# Editing a minibinder against a winged helix DNA-binding protein

A glutamate sits beside an isoleucine, a phenylalanine and a leucine on one helix of the target, placing a negative charge against a hydrophobic patch. The target is a winged helix DNA-binding protein from Methanobrevibacter, and the design facing it is a 74-residue minibinder.

Target sequence: MKDSEKIIIEFIKLSKNREKIFKALDGETLKPTDISKKTNIHSNNVSRILSQLREKGLVRLLNPETKRGRLYELTDYGKEILNLMKSQD

Starting design: MTPDEREIAEGLAYMRRRGKIIRDPDVRSAIRYLLRLHERDPSEELFLSVLRMVKEDVAIAEAEEAASGGGANQ

Co-folded model of the target and the binder:
Amino acid sequence: MKDSEKIIIEFIKLSKNREKIFKALDGETLKPTDISKKTNIHSNNVSRILSQLREKGLVRLLNPETKRGRLYELTDYGKEILNLMKSQD
Amino acid sequence: MTPDEREIAEGLAYMRRRGKIIRDPDVRSAIRYLLRLHERDPSEELFLSVLRMVKEDVAIAEAEEAASGGGANQ
């Protein structure tokens, strides 16, 4: 496992809410309100954490100019990190 | 002592002090996580990266608690 991957996994695990939100996107494309319901995390925290995950390249916002709303999903990198985390368990 | 070794030593001392003061439970949990990470003999790069992340969280919590704590105790 690369040092960069170890660092990003620790980033995710440092916050229980961040880890919950990241794992909630496993195989899913969700709105922030859907994530809030699924994780029982307040919407303001969900939005902040999604921004943090997006900044790290772990999640992406699907076309922010669409009328379809703000849908989030794991990037290919995010899927790779999630799989690495599962192999540690 | 290298600069990285000094940052680690000072960072650990800092976190032990702030862990006694910070009230925010999420930040307290992050400090405990960092201290346990150190016990697992991480590379300096890994530990410094995580240390700096937790320092930012602590700084935010200190500012919020200073603004609230002054009012709440009076």

All structures and changes in binding described here are computed, with none measured in the lab. Each step edits the binder and is compared with the running best, which at first is the starting design.

## Step 1: Y33L/L37H/E45K

In the binder's second helix, Tyr33 hydrogen-bonds to target Glu10 and rests against Glu10, Lys13 and Leu14, while Leu37 only grazes that glutamate. Glu45, in its third helix, lies near the like charge of target Asp3.

The variant comes out far behind in the prediction, with no reliable placement on the target. Losing the tyrosine's hydrogen bond may outweigh any relief of charge repulsion, but the three edits cannot be separated.

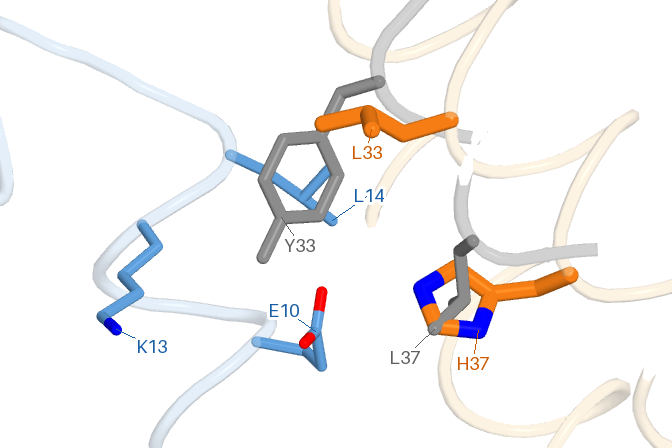
Y33L and L37H near Glu10, Lys13 and Leu14, with old side chains in gray, new ones in orange and target residues in blue. Only one of the repeated predictions is pictured each time, with dashes for its possible hydrogen bonds; the description keeps to bonds found in a majority of the models.

## Step 2: A30L/E45H/L46V

Binder Ala30 brushes target Leu14, binder Glu45 sits near target Asp3, and Leu46, in the binder's third helix, lies against target Lys6 and Ile7.

The prediction puts this combination behind and leaves its pose uncertain. Valine is shorter than leucine and less suited to helices, which may contribute.

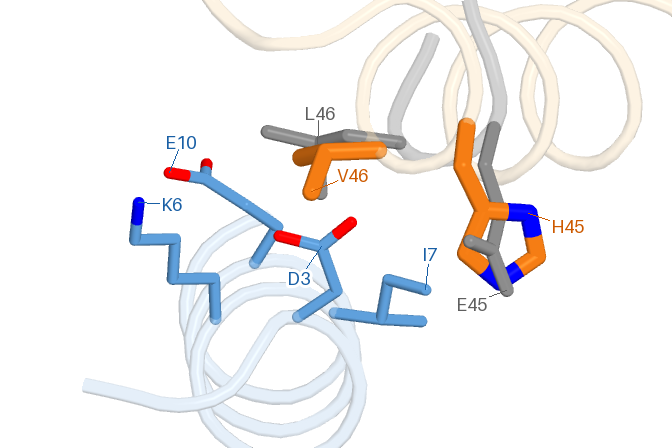
L46V and E45H beside target Asp3, Lys6, Ile7 and Glu10.

## Step 3: A30E/L46R/S49A

Charges replace binder Ala30, near target Leu14, and binder Leu46, against target Lys6 and Ile7. Binder Ser49, which also touches Ile7, loses its hydroxyl.

This design falls far behind, and no dependable complex is predicted. Placing charges beside hydrophobic target residues is a plausible cost, though no edit can be singled out.

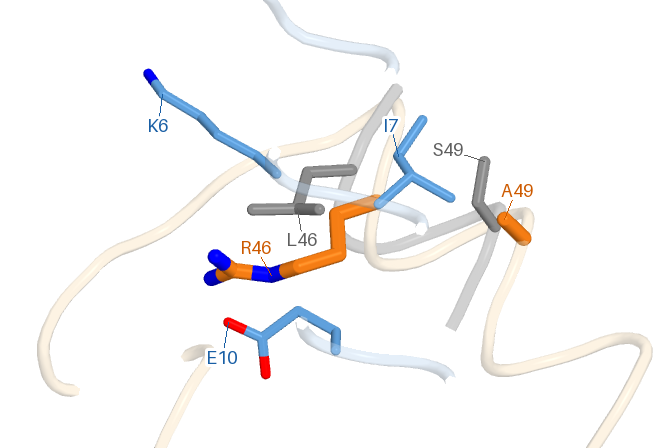
L46R and S49A overlaid on the earlier pose, with target Lys6, Ile7 and Glu10.

## Step 4: S49P

Proline replaces Ser49, where the binder's third helix meets target Ile7. In the prediction it trails by a wide margin, without a settled pose. Proline lacks the backbone hydrogen that helical bonding needs, so it probably distorts the helix.

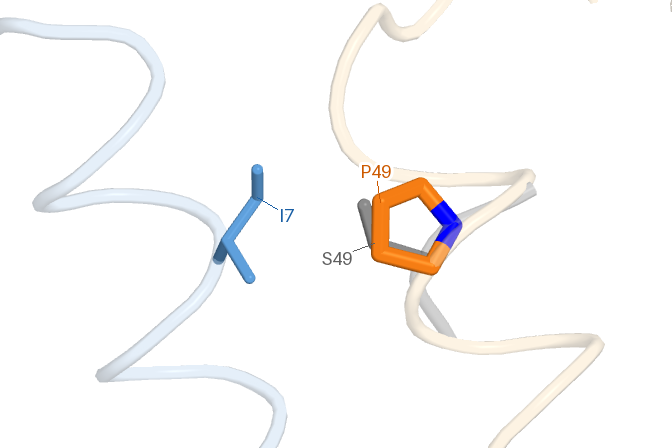
S49P superimposed on the earlier pose beside target Ile7.

## Step 5: L37F

Binder Leu37, in glancing contact with target Glu10, becomes a larger aromatic residue. The result is far behind in the prediction. The ring may be hard to accommodate in this particular design, but the pose is too uncertain to show why.

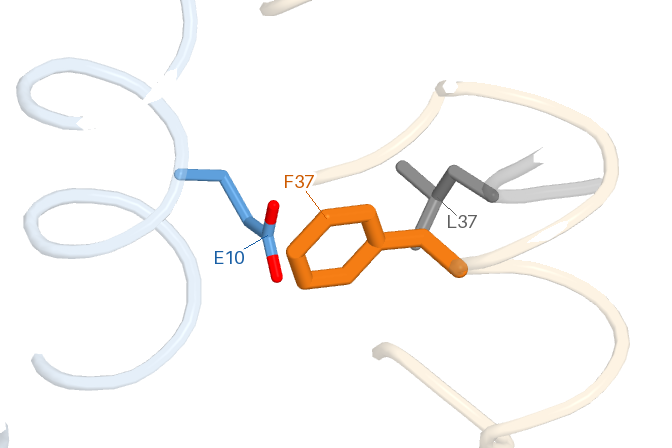
L37F laid over the earlier pose near target Glu10.

## Step 6: Y33I

Isoleucine replaces binder Tyr33, which bonds to target Glu10 and covers Lys13 and Leu14. The prediction places it far behind, with no clear binding arrangement. Isoleucine offers neither a flat ring nor a side-chain hydrogen-bond donor, and both losses may matter.

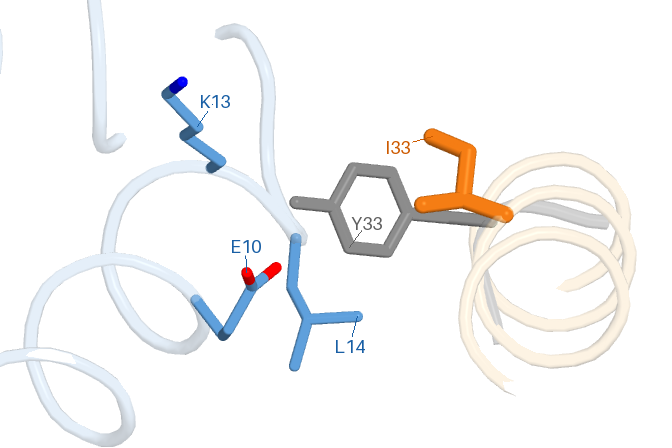
Y33I on the earlier pose, with target Glu10, Lys13 and Leu14.

## Step 7: Y33A/E45V/S49D

These edits trim binder Tyr33 away from target Glu10, Lys13 and Leu14, remove the charge near target Asp3, and add one where binder Ser49 meets target Ile7.

The variant comes out behind in the prediction, its contacts unresolved. Lost ring packing and an aspartate facing a hydrophobic side chain are both possible causes.

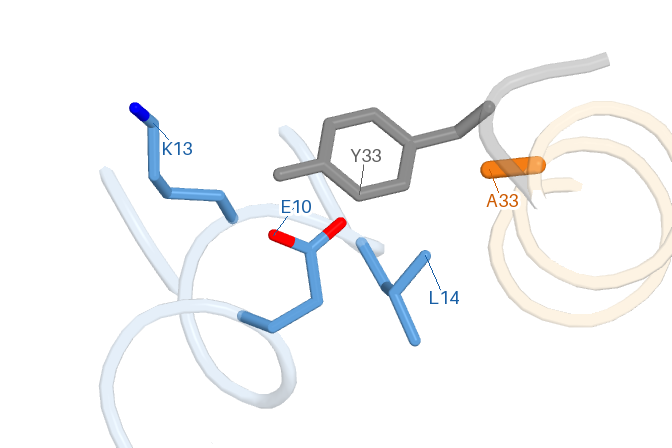
Y33A facing target Glu10, Lys13 and Leu14.

## Step 8: L46K

Lysine takes the place of binder Leu46, which leans on target Lys6 and Ile7. It lands far behind in the prediction and finds no trustworthy pose. A positive charge probably suits neither the target's lysine nor its isoleucine.

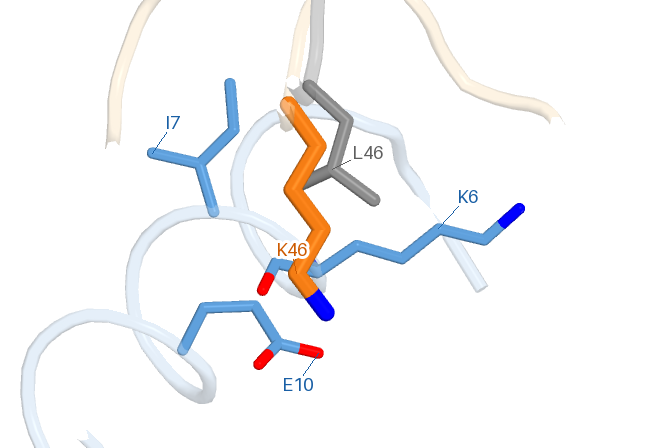
L46K overlaid on the earlier pose, with target Lys6, Ile7 and Glu10.

## Step 9: L46M

Methionine keeps binder position 46 hydrophobic opposite target Lys6 and Ile7. The predicted outcome is far behind the running best, with the placement in doubt. Hydrophobicity alone seems insufficient, and leucine's branched shape may matter.

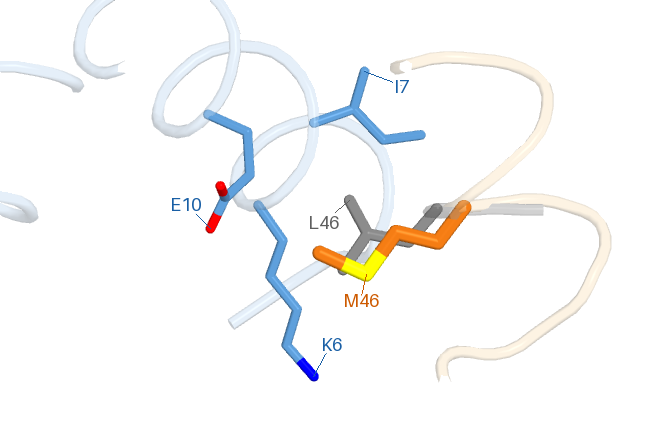
L46M next to target Lys6, Ile7 and Glu10.

## Step 10: L37N

Binder Leu37, at the fringe of target Glu10, becomes a small polar residue. This edit drops far behind in the prediction, yielding no reliable contacts. Asparagine could in principle bond to glutamate, but its weak preference for helices may count for more.

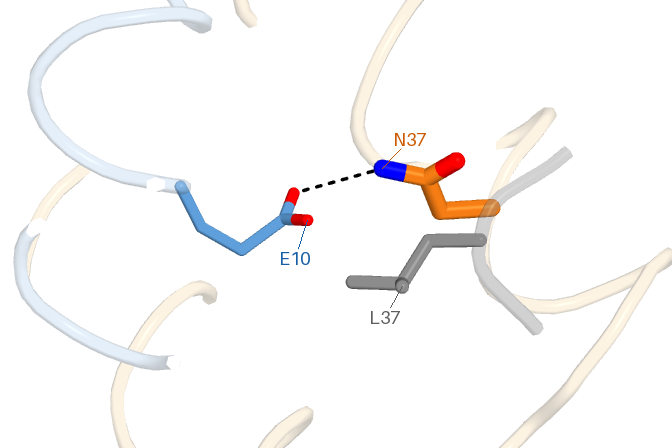
L37N near target Glu10.

## Step 11: L46Y

A tyrosine ring replaces binder Leu46 against target Lys6 and Ile7. The prediction leaves it far behind, without a defined pose. Taken with the other edits here, this suggests a spot that fits leucine's size and shape closely.

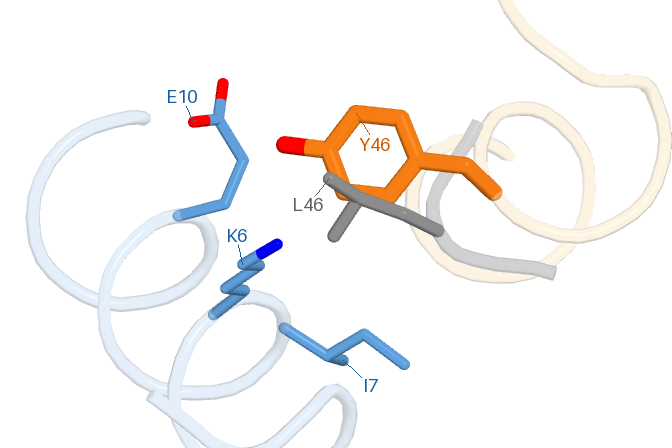
L46Y alongside target Lys6, Ile7 and Glu10.

## Step 12: Y33R

Arginine replaces binder Tyr33, the hydrogen-bond partner of target Glu10. It comes out behind in the prediction, and its position on the target is unclear. Arginine could pair with Glu10, but it brings a positive charge near target Lys13 and may not reproduce the ring's packing.

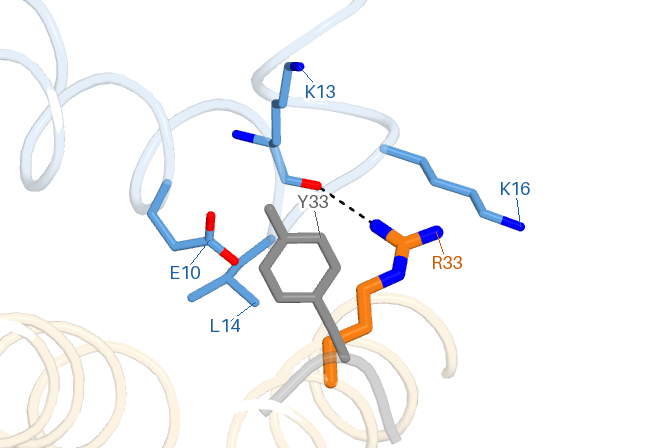
Y33R with target Glu10, Lys13, Leu14 and Lys16.

## Step 13: L37K

Binder Leu37, which scarcely reaches target Glu10, gives way to a positive side chain. The variant finishes far behind in the prediction. With no dependable pose, there is no evidence of a salt bridge, and a nearby opposite charge appears not to be enough.

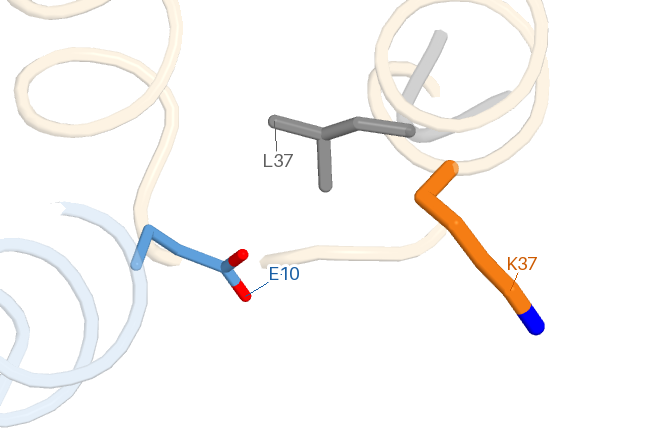
L37K superimposed on the earlier pose beside target Glu10.

## Step 14: Y33F

This edit removes only the hydroxyl that binder Tyr33 offers to target Glu10, keeping the ring that meets Lys13 and Leu14. The prediction puts it far behind, with no settled complex. So small a chemical change points to the hydrogen bond as an important anchor.

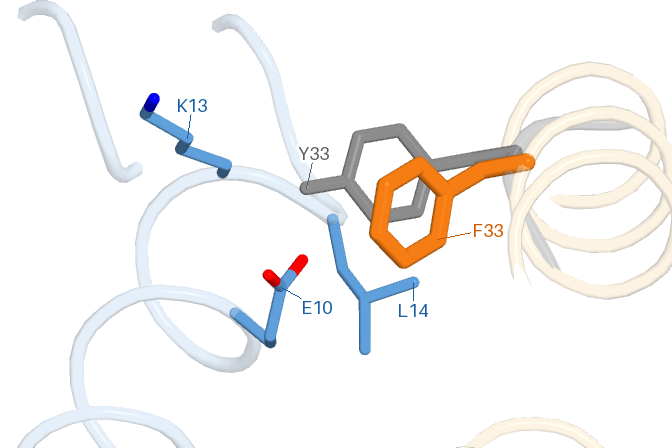
Y33F laid over the earlier pose, with target Glu10, Lys13 and Leu14.

## Step 15: M53F

Met53, in the binder's third helix, lies against target Phe11 and Leu14. Phenylalanine exchanges its flexible chain for a rigid ring.

The variant comes out far ahead in the prediction, and M53F is carried forward, replacing the starting design as the running best. Phe53 keeps both contacts and also reaches target Ile7 and Lys56. Elsewhere, binder Asp26 settles against target Ser15, hydrogen-bonding to it and to the backbone of Lys16. Binder Leu46 loses touch with target Lys6, as does binder Val50 with target Leu14.

The ring probably fills the hydrophobic patch more fully, and the distant changes suggest that it adjusts how the whole binder sits.

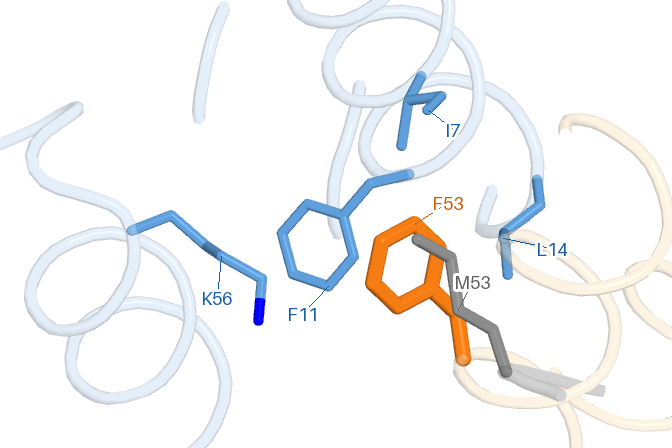
M53F among target Ile7, Phe11, Leu14 and Lys56.

## Step 16: L37F

L37F is now made alongside Phe53, in a binder whose Leu37 has no consistent target contact. It falls far behind the running best in the prediction, and the pose becomes uncertain. Phe53 alone apparently does not make a ring at position 37 acceptable.

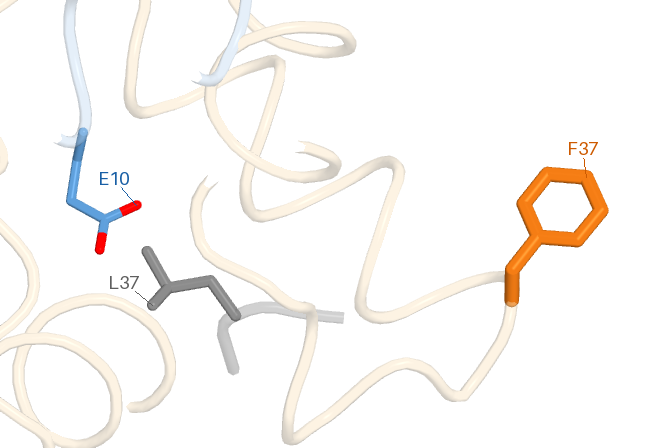
L37F on the earlier pose, next to target Glu10.

## Step 17: Y33H/S49A/F53M

Histidine replaces binder Tyr33 at target Glu10, Lys13 and Leu14, and alanine replaces binder Ser49 at target Ile7. Binder Phe53, touching target Ile7, Phe11, Leu14 and Lys56, reverts to methionine.

The prediction ranks this set far behind. His33 keeps the hydrogen bond to target Glu10 but no longer packs against it, while binder Leu37 now does. Ala49 still meets target Ile7. Met53 reaches only target Phe11 and Leu14, and binder Asp26 loses its hold on target Ser15 and Lys16. The contacts gained in step 15 are thus undone, making the reversion a likely cause, though the other edits may contribute.

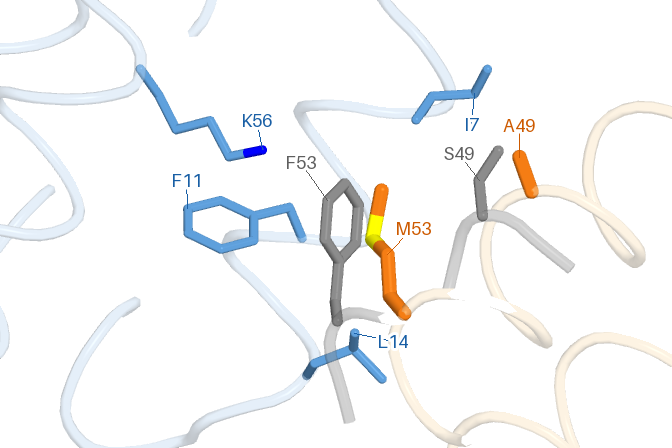
F53M and S49A with target Ile7, Phe11, Leu14 and Lys56.

## Step 18: L37F/D41N/V54A

Neither binder Leu37 nor Asp41, in the loop that follows it, contacts the target consistently. Val54, in the binder's third helix, rests on target Leu14.

Together the edits come out ahead in the prediction, and all three are kept. Phe37 lies against target Glu10, Ala54 still touches target Leu14, and Asn41 makes no lasting contact. Binder Leu46 regains target Lys6, while binder Phe53 loses target Leu14 and binder Asp57 loses a hydrogen bond to target Gln52.

Since L37F alone falls far behind on the same background, D41N, V54A or both appear to change how the ring is tolerated. A smaller residue at 54 or an altered loop might let the helices settle differently, but the contacts do not establish the cause.

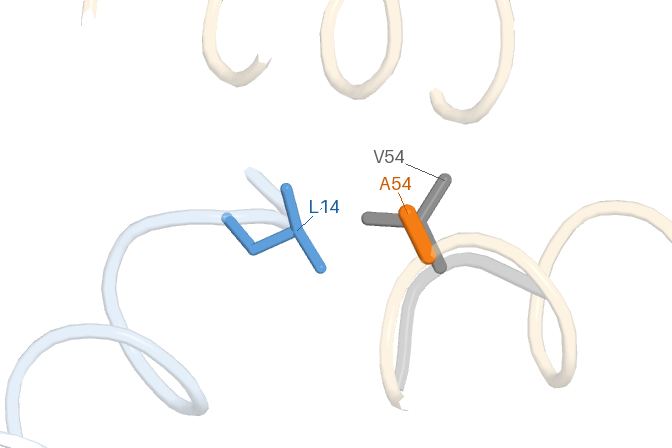
V54A beside target Leu14.

## The resulting design

The overall best carries L37F/D41N/M53F/V54A. It comes out far ahead of the start in the prediction, with a confidently modelled interface.

Final sequence: MTPDEREIAEGLAYMRRRGKIIRDPDVRSAIRYLLRFHERNPSEELFLSVLRFAKEDVAIAEAEEAASGGGANQ

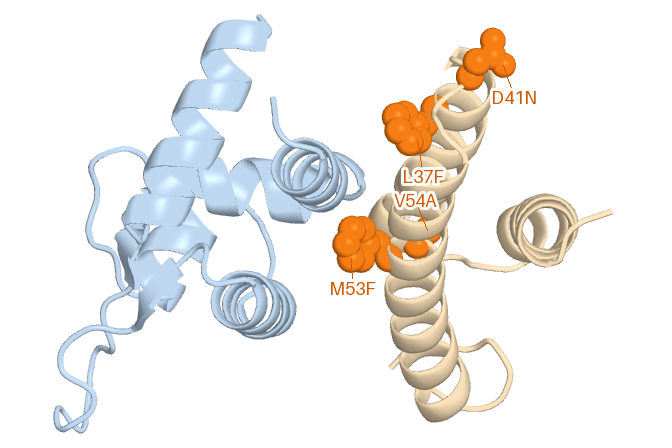
The whole final complex, with the target in pale blue, the binder in pale orange and side chains that differ from the start as orange spheres.

## What this target wants from a binder

The predictions favor two aromatic anchors on the binder. Phenylalanine at 53 covers target Ile7, Phe11 and Lys56, and is the only edit that comes out ahead alone. Tyrosine at 33 combines a ring against target Lys13 and Leu14 with a hydrogen bond to Glu10. Around these, they favor leucine at 46 against target Lys6 and Ile7, with compact side chains at binder positions 30, 49, 50 and 54.

Polar contacts border this core in the final model. Binder Asp26 hydrogen-bonds to target Ser15 and the backbone of Lys16 and Asn17, while binder Asp57 and Glu64 form salt bridges with target Arg18 and Arg48, respectively. Acidic side chains appear to suit these positions, although no step edits them.

The predictions argue against removing the hydroxyl or ring at binder position 33, replacing Leu46, or putting proline at 49. Position 37 depends on its surroundings: every lone edit tried there falls far behind, and phenylalanine is favored only in the company of D41N/V54A.